Mutational analysis of an antibody Fv against a DUF2789 domain-containing protein

The surface covered by the antibody comprised a helical stretch in the N-terminal half of the target, the loops flanking it, a further loop and the C-terminal tail. The target was a DUF2789 domain-containing protein from Pseudomonadota, possibly represented by a single domain. All structures and binding effects were model predictions, and experiments might show otherwise.

Target sequence: MDTTPHSMETLFAQLGLPNDLPSIERFIATCGHLDNGLPLHEARFWTPAQAAFLRDAVTQDADWAETVDALNTRLHARPRTA

Starting Fv: VH: EVQLVQSGAEVKKPGASVKVSCKASGYFPTNDLFYWVRQAPGQGLEWIGEIFVKYGTTNFNEKFKSRATLTVDTSTSTAYLELSSLRSEDTAVYYCARETYYIYWGQGTLVTVSS VL: DIQMTQSPSSLSASVGDRVTITCKASQNVKPVFAWFQQKPGKAPKGLIRSSDGLQSGVPSRFSGSGSGTDFTLTISSLQPEDFATYYCQQLVMLPLTFGQGTKVEIK

Backbone model:
Amino acid sequence: MDTTPHSMETLFAQLGLPNDLPSIERFIATCGHLDNGLPLHEARFWTPAQAAFLRDAVTQDADWAETVDALNTRLHARPRTA
Amino acid sequence: EVQLVQSGAEVKKPGASVKVSCKASGYFPTNDLFYWVRQAPGQGLEWIGEIFVKYGTTNFNEKFKSRATLTVDTSTSTAYLELSSLRSEDTAVYYCARETYYIYWGQGTLVTVSS
Amino acid sequence: DIQMTQSPSSLSASVGDRVTITCKASQNVKPVFAWFQQKPGKAPKGLIRSSDGLQSGVPSRFSGSGSGTDFTLTISSLQPEDFATYYCQQLVMLPLTFGQGTKVEIK
Repeated sequence: MDTTPHSMETLFAQLGLPNDLPSIERFIATCGHLDNGLPLHEARFWTPAQAAFLRDAVTQDADWAETVDALNTRLHARPRTA
Repeated sequence: EVQLVQSGAEVKKPGASVKVSCKASGYFPTNDLFYWVRQAPGQGLEWIGEIFVKYGTTNFNEKFKSRATLTVDTSTSTAYLELSSLRSEDTAVYYCARETYYIYWGQGTLVTVSS
Repeated sequence: DIQMTQSPSSLSASVGDRVTITCKASQNVKPVFAWFQQKPGKAPKGLIRSSDGLQSGVPSRFSGSGSGTDFTLTISSLQPEDFATYYCQQLVMLPLTFGQGTKVEIK
């Protein structure tokens, strides 16, 4: 049983990305331009494995759903200009 | 278009400090990240460090951490790099870069360190 | 640190040629990877963010592709103003790192 709460840090570790605070903030700063209506898992920068995990997390693992929704919100915060 | 304008060239002695400015056109967005890169003559690019305007937090390449200071002044839309204890190998063009979705570069500031 | 290795280190080409430059990262740098151009004595100029498209004002003859550790910059029909050095950069892990550059010269 995993007793560690799901968090942005553990989500990034699950995605195989650097998960310290500076790295997470850098990722969000560099990637947080998804166009309105584009699903999080359809962003072109994910590997197939990352995309599959994100797609399934909200439907198959309620423990991840809240954290993935938070990432989705942050990555849509500044859609591309024009 | 985003435009970054850097301060002019500097000539310094070993042991001195230099402070390079980087002024952004228009408003200084709080969600932007600014970073600094240098390029020694005939060489590639070397990342020095970054500052997140929103949080005021900084990250540095370990090579520079003890000698570099990054600050921002939101009232003037200006980012600063200060590098202390200069050595001849610090002679380079110093660039600021603004990272949004894209990366925008300043024109560069030549810093020459000679005895 | 993530090592970025470009191939080739230099190439000679004629106007109108299709040019391909590759960049290999020592570990996965998706989602964010960038290409930029630098002419002698000038600041770098951003070209492409990975698969998300061209920076504003960049001609459509430039394109990027790849994922994970292997990335390609393509210039579909080389123009006189494209003779420059091209760099890749990873933006995922600190310290930020750059490829060593690929110099594109007139044949």

Antibody residues carry the prefix H: (heavy chain) or L: (light chain) and are numbered sequentially along each chain, while target residues have no prefix. Each variant was built on, and compared with, the best design so far, termed the reference. The first reference was the starting Fv, which could not be placed on the target with confidence.

1. With H:Phe52→Tyr/L:Ser51→Ile/L:Leu94→Tyr, computed binding went up, and this variant became the reference. A defined pose emerged in which H:Tyr52 (CDR-H2) lay against Leu21, Pro22 and Glu25, while L:Tyr94 (CDR-L3) packed against Arg26 and hydrogen-bonded to it. L:Ile51 (CDR-L2) made no persistent contact. Tyrosine offers an arginine both a flat ring and a hydroxyl group, which may have helped, although no single mutation could be credited.

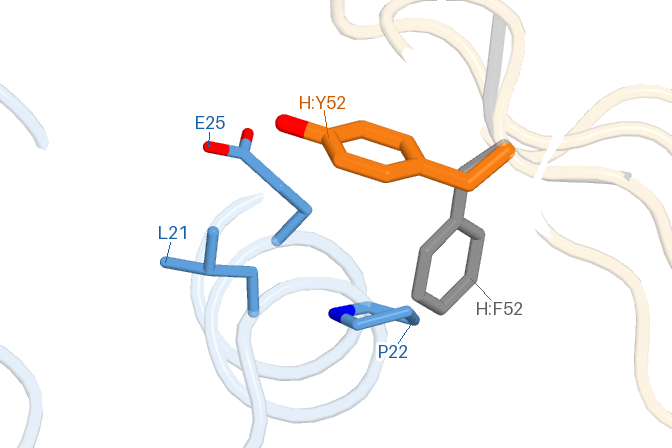
H:Phe52→Tyr near Leu21, Pro22 and Glu25, with the old binder overlaid on the new pose, the old side chain in gray, the new one in orange and target residues in blue. The close-ups each come from a single predicted structure, whose polar contacts are dashed; the description keeps to bonds found in a majority of the models.

2. H:Gly26→Glu/H:Tyr52→Trp/L:Leu91→Met sent computed binding sharply down. No reliable pose remained. In the reference, H:Gly26 (CDR-H1) had no stable contact, H:Tyr52 covered Leu21, Pro22 and Glu25, and L:Leu91 (CDR-L3) rested on Arg26. The larger indole may have fitted poorly, or the loss of glycine may have strained its loop, but these causes could not be separated.

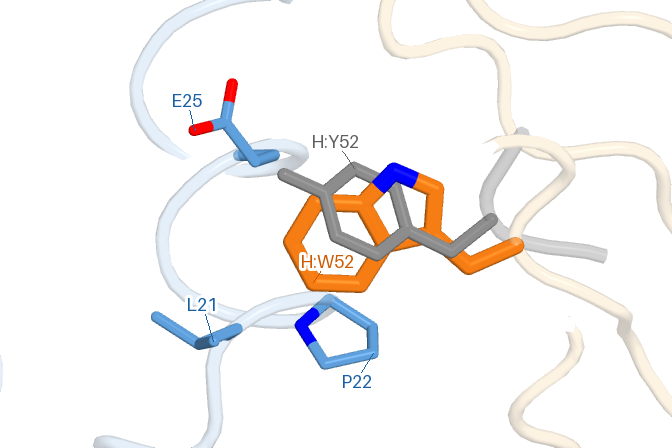
H:Tyr52→Trp, shown with Leu21, Pro22 and Glu25.

3. L:Asp52→Phe left computed binding essentially unchanged, and the reference was retained. This CDR-L2 position exchanged a salt bridge with Arg44 for packing against Arg44 and Phe45. An aromatic ring can lie along an arginine side chain, and such packing apparently made up for the lost charge pair.

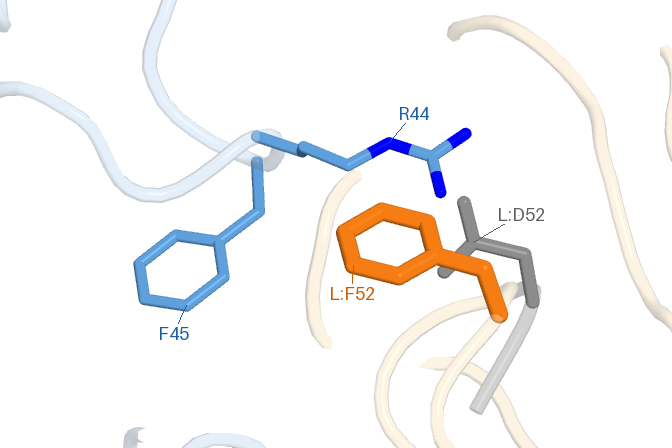
L:Asp52→Phe beside Arg44 and Phe45.

4. For H:Pro29→Lys/L:Asp52→Gln, computed binding dropped steeply. The pose became uncertain, whereas in the reference H:Pro29 (CDR-H1) had packed against Arg80 and L:Asp52 had paired with Arg44. Lysine may have been repelled by Arg80, and glutamine offered Arg44 neither an opposite charge nor an aromatic ring. Either could have contributed.

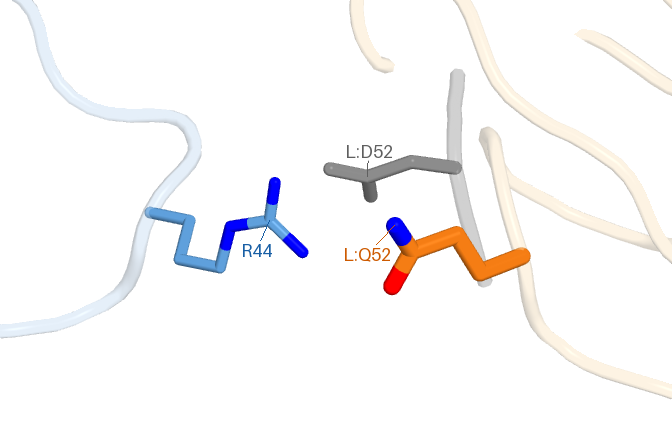
L:Asp52→Gln, shown with Arg44.

5. Computed binding also went down with H:Tyr101→Gln/L:Ser50→Thr/L:Val92→Ile, for which no dependable pose was found. Previously, H:Tyr101 (CDR-H3) had contacted Gly32, His33 and Pro79, with a hydrogen bond to His33. L:Ser50 (CDR-L2) had lain against Thr30 and Cys31, and L:Val92 (CDR-L3) against Pro18. With all three sites altered together, the loss could not be assigned.

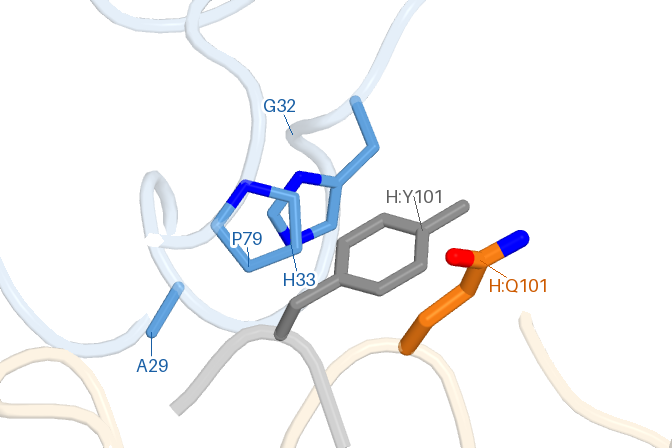
H:Tyr101→Gln with Ala29, Gly32, His33 and Pro79.

6. L:Leu91→Arg made no appreciable difference to computed binding and was not kept. The arginine still packed against Arg26, hydrogen-bonded to it through its own backbone, and formed a hydrogen bond with Thr30. Elsewhere, L:Tyr94 gained a hydrogen bond to Asp20 and H:Leu33 lost contact with Glu25. The added polar contacts may have been offset by placing like charges together.

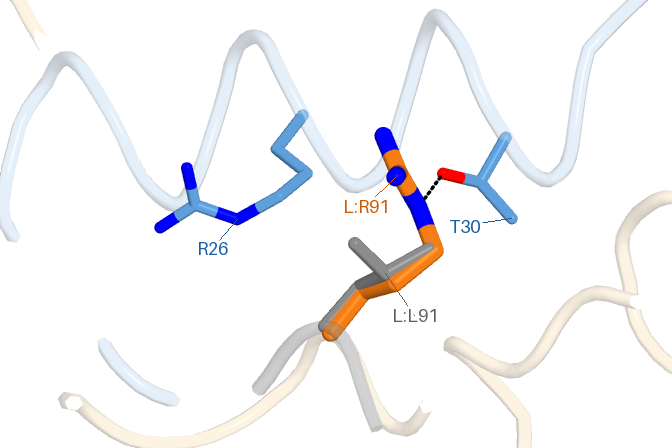
L:Leu91→Arg next to Arg26 and Thr30.

7. On introducing H:Tyr101→Gly, computed binding went up, giving a new reference. The tyrosine's contacts with Gly32, His33 and Pro79 disappeared, and glycine made no lasting ones. Instead, H:Glu99 formed a salt bridge with Arg80, H:Thr100 replaced it against Arg26, and L:Tyr94 hydrogen-bonded to Asp20, while H:Leu33 lost its packing with Glu25 and Arg26. A smaller, more flexible CDR-H3 probably allowed the interface to settle differently, so even a side chain with extensive contacts need not be an asset.

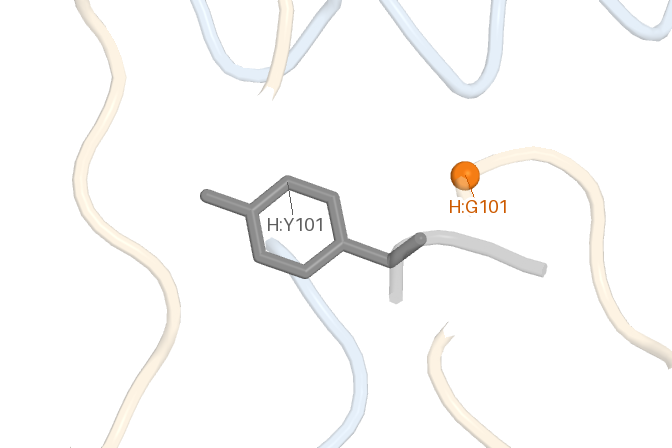
H:Tyr101→Gly, with the old binder overlaid on the new pose and no target residue near enough to be drawn.

8. L:Val92→Leu raised computed binding and was carried forward. Valine had only grazed Pro18, whereas the longer leucine packed against it, plausibly giving a better hydrophobic fit to the proline ring. H:Asn31 also gained a hydrogen bond to Glu25. The salt bridge between H:Glu99 and Arg80 was lost, and so appeared dispensable.

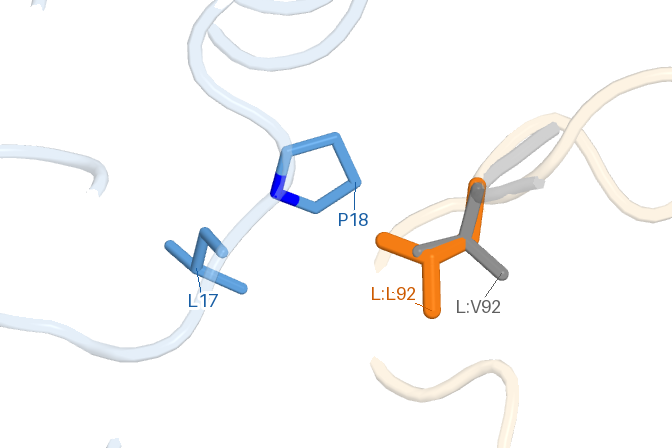
L:Val92→Leu alongside Leu17 and Pro18.

9. Computed binding went up with H:Pro29→Phe/H:Glu99→Leu, and both mutations entered the reference. H:Phe29 packed against Arg80, which the proline had by then ceased to contact consistently. In CDR-H3, H:Leu99 lay against Arg26, as the glutamate had. H:Leu33 regained Glu25 and Arg26, although H:Tyr52 lost Leu21 and L:Tyr94 its bond to Asp20. Nonpolar packing along the two arginines may have been favorable, but the individual contributions were unresolved.

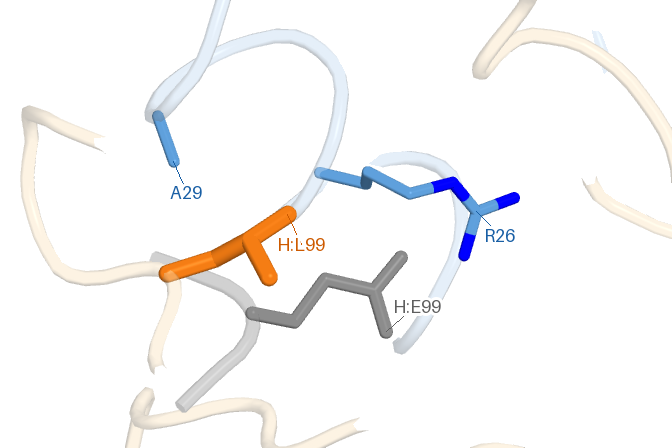
H:Glu99→Leu near Arg26 and Ala29.

10. H:Leu33→Ile brought computed binding down. Both isomers at this CDR-H1 position packed against Pro22, Glu25 and Arg26, and H:Tyr52 even recovered its contact with Leu21. The contacts therefore did not explain the decline, though branching closer to the backbone may have suited the site less well.

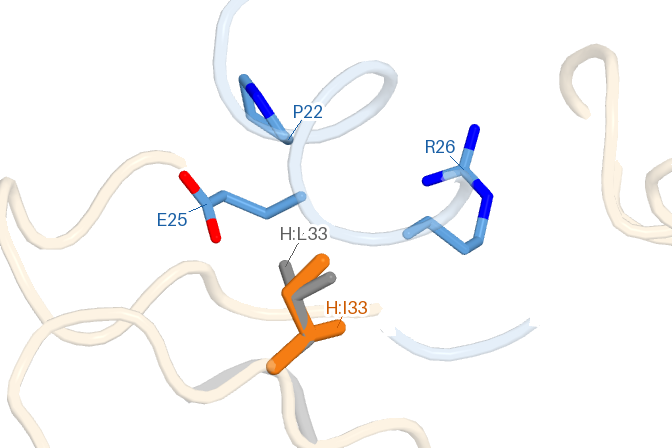
H:Leu33→Ile against Pro22, Glu25 and Arg26.

11. With H:Glu50→Asn/H:Gly101→Tyr/H:Tyr104→Gly, computed binding went down. H:Glu50 (CDR-H2) had formed a salt bridge with Arg26, while asparagine only brushed Pro22 and Arg26. Unlike the glycine, H:Tyr101 packed extensively against Pro79, Arg80 and Thr81, hydrogen-bonding to the backbone of the latter two. Removing H:Tyr104 (CDR-H3) cost a marginal contact with Thr81. New hydrogen bonds from H:Tyr35 to Arg26 and L:Tyr94 to Asp20 accompanied the loss of that from H:Asn31 to Glu25. The missing salt bridge was a plausible cause, as was the return of tyrosine, already disfavored in variant 7.

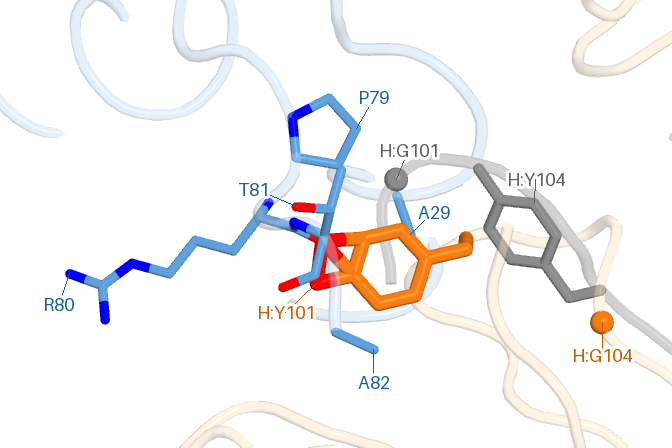
H:Gly101→Tyr/H:Tyr104→Gly with Ala29 and the stretch from Pro79 to Ala82.

12. Computed binding held level after H:Phe29→Leu/H:Leu99→Ile, so the reference stood. H:Leu29 preserved the packing against Arg80, and H:Ile99 that against Arg26. Unless opposing effects cancelled, these positions tolerated some variation in hydrophobic shape.

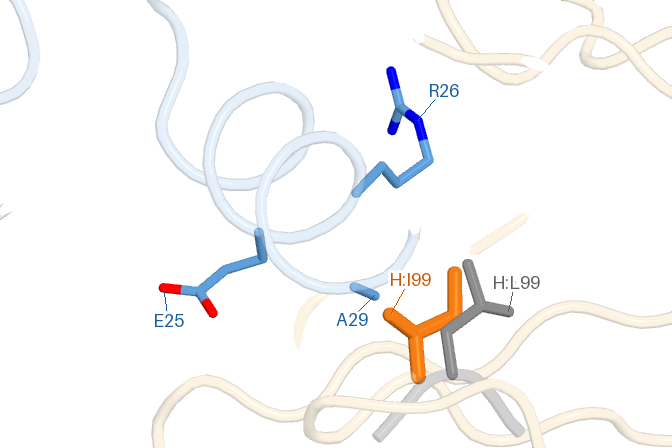
H:Leu99→Ile near Glu25, Arg26 and Ala29.

13. L:Asp52→Phe, tested on the current reference, again had no clear effect on computed binding and was set aside. The salt bridge gave way to packing against Arg44, this time without Phe45. As in variant 3, an acid and an aromatic ring seemed about equally acceptable beside this arginine.

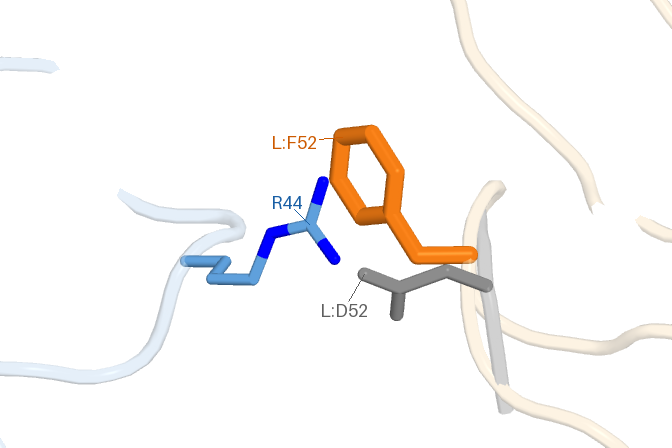
L:Asp52→Phe beside Arg44.

14. L:Leu96→Phe drove computed binding far down. This CDR-L3 residue still packed against Arg26, but the hydrogen bond from the L:Leu91 backbone to Arg26 was lost, as was that from H:Asn31 to Glu25. L:Tyr94 gained one to Asp20. The bulkier ring probably disturbed the arrangement around Arg26.

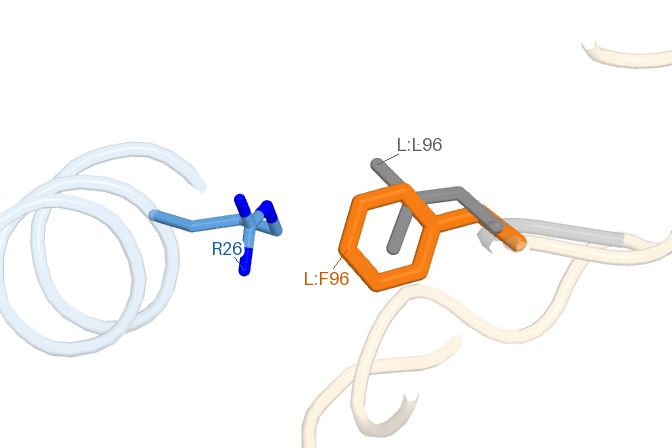
L:Leu96→Phe next to Arg26.

15. Under L:Leu96→Ala, computed binding fell heavily. The variant could no longer be docked with confidence, and a methyl group presumably could not replace the leucine's packing against Arg26. Together with variant 14, this suggested a narrow size preference, since both a larger and a smaller side chain were costly.

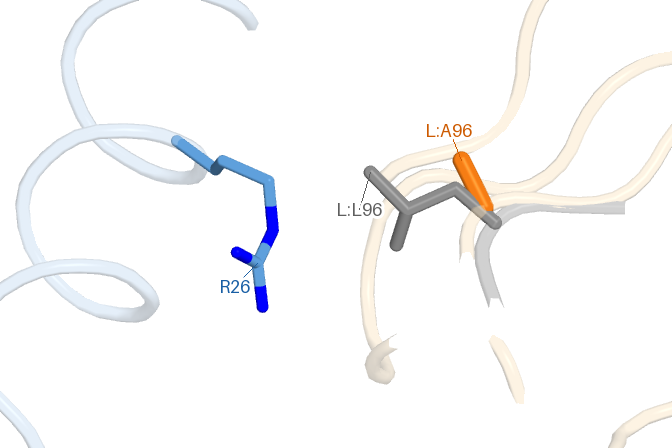
L:Leu96→Ala next to Arg26.

16. H:Tyr52→Phe/L:Lys30→Asn/L:Asp52→Phe moved computed binding up and was adopted as the reference. H:Phe52, the starting residue, kept contact with Glu25 but not Pro22. In CDR-L1, lysine packing against Phe45 was replaced by an asparagine hydrogen bond to its backbone, and L:Phe52 traded the salt bridge for packing against Arg44 and Phe45. New hydrogen bonds joined the backbones of H:Gly101 and Ala29, and the L:Leu92 backbone to Arg26. H:Asn31 disengaged from Glu25, and H:Leu33 from Pro22. Because L:Asp52→Phe alone had been neutral, the gain probably depended on the other mutations or on the combination.

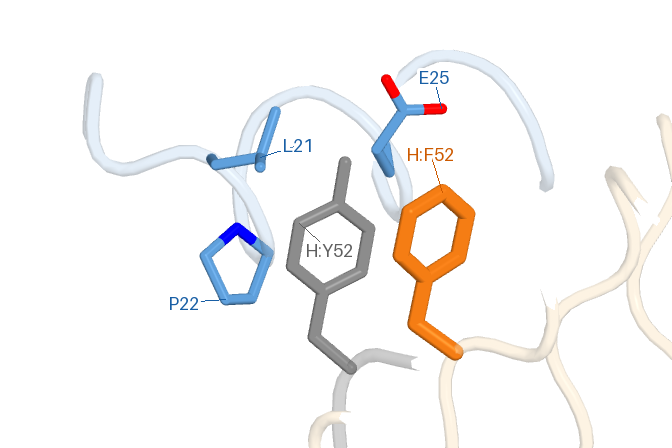
H:Tyr52→Phe with Leu21, Pro22 and Glu25.

17. H:Phe28→Leu/H:Tyr55→Phe left computed binding about where it was, and neither mutation was retained. H:Leu28 (CDR-H1) lost the ring's packing against Arg80, and H:Phe55 (CDR-H2) only skimmed Leu21, on which the tyrosine had rested. H:Phe52 shifted from Glu25 to Leu21, and the backbone bond between H:Gly101 and Ala29 disappeared. Renewed packing of H:Asn31 against Glu25 and H:Leu33 against Pro22 may have compensated.

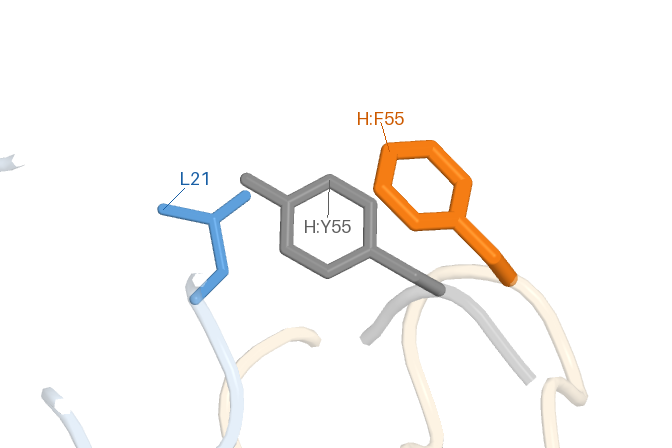
H:Tyr55→Phe near Leu21, with the old binder overlaid on the new pose.

18. With H:Phe28→Ala/H:Thr100→Asn, computed binding went up, and the variant replaced the reference. H:Ala28 maintained packing against Arg80 and added a hydrogen bond between their backbones, while H:Tyr27 came to lie against Pro79. In CDR-H3, H:Asn100 kept the threonine's contact with Pro79 but lacked its backbone hydrogen bond to Ala29. The small alanine may have let CDR-H1 approach the tail more closely, although neither mutation was tested alone.

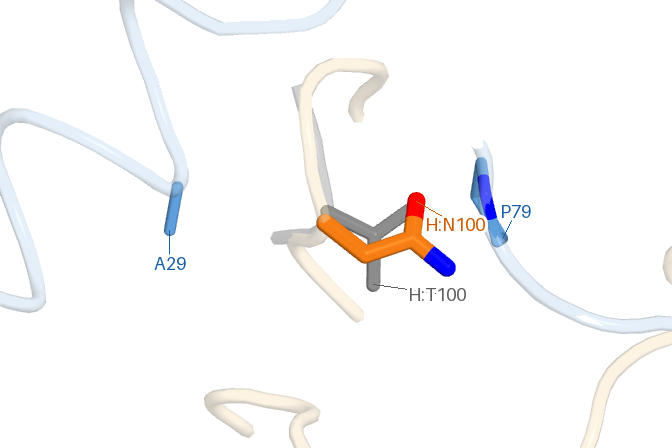
H:Thr100→Asn near Ala29 and Pro79.

Variant 18 was the best design overall, with a confidently modelled interface and computed binding far above that of the starting Fv. Its heavy chain carried H:Phe28→Ala/H:Pro29→Phe/H:Glu99→Leu/H:Thr100→Asn/H:Tyr101→Gly, and its light chain L:Lys30→Asn/L:Ser51→Ile/L:Asp52→Phe/L:Val92→Leu/L:Leu94→Tyr.

Final Fv: VH: EVQLVQSGAEVKKPGASVKVSCKASGYAFTNDLFYWVRQAPGQGLEWIGEIFVKYGTTNFNEKFKSRATLTVDTSTSTAYLELSSLRSEDTAVYYCARLNGYIYWGQGTLVTVSS VL: DIQMTQSPSSLSASVGDRVTITCKASQNVNPVFAWFQQKPGKAPKGLIRSIFGLQSGVPSRFSGSGSGTDFTLTISSLQPEDFATYYCQQLLMYPLTFGQGTKVEIK

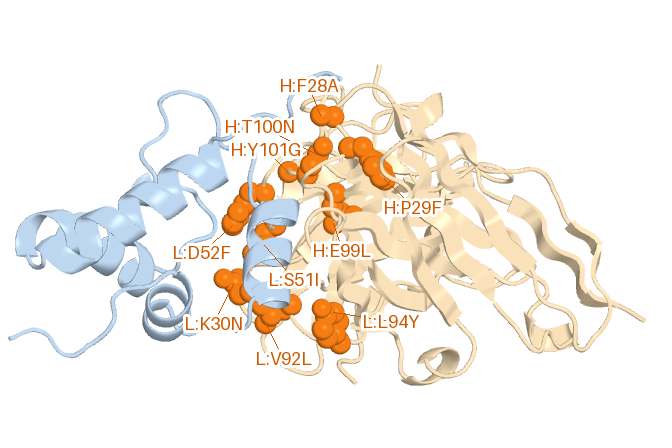
The final complex, with the target in pale blue, the binder in pale orange and side chains that differ from the start as orange spheres.

Taken together, the predictions favored a binder organized around Arg26. The acidic H:Glu50 paired with its charge, L:Tyr94 and the backbones of L:Leu91 and L:Leu92 hydrogen-bonded to it, and H:Leu33, L:Leu91 and L:Leu96 packed around it. Leucine was preferred to isoleucine at H:33, and strongly preferred to phenylalanine or alanine at L:96. Nearby, L:Leu92 suited Pro18 better than valine did, and the aromatic H:Phe52 and H:Tyr55 covered Leu21, Pro22 and Glu25.

At the edges, the predictions favored close backbone approach, with H:Gly101 bonded to Ala29 and, on less direct evidence, H:Ala28 bonded to Arg80 and L:Asn30 to Phe45. Arg44 accepted either aspartate or phenylalanine at L:52. The changes to avoid were resizing L:Leu96, isoleucine at H:33 and tyrosine at H:101. Removing the acid at H:50, or placing lysine at H:29 or tryptophan at H:52, also warranted caution, although each was seen only in a combination that lowered computed binding.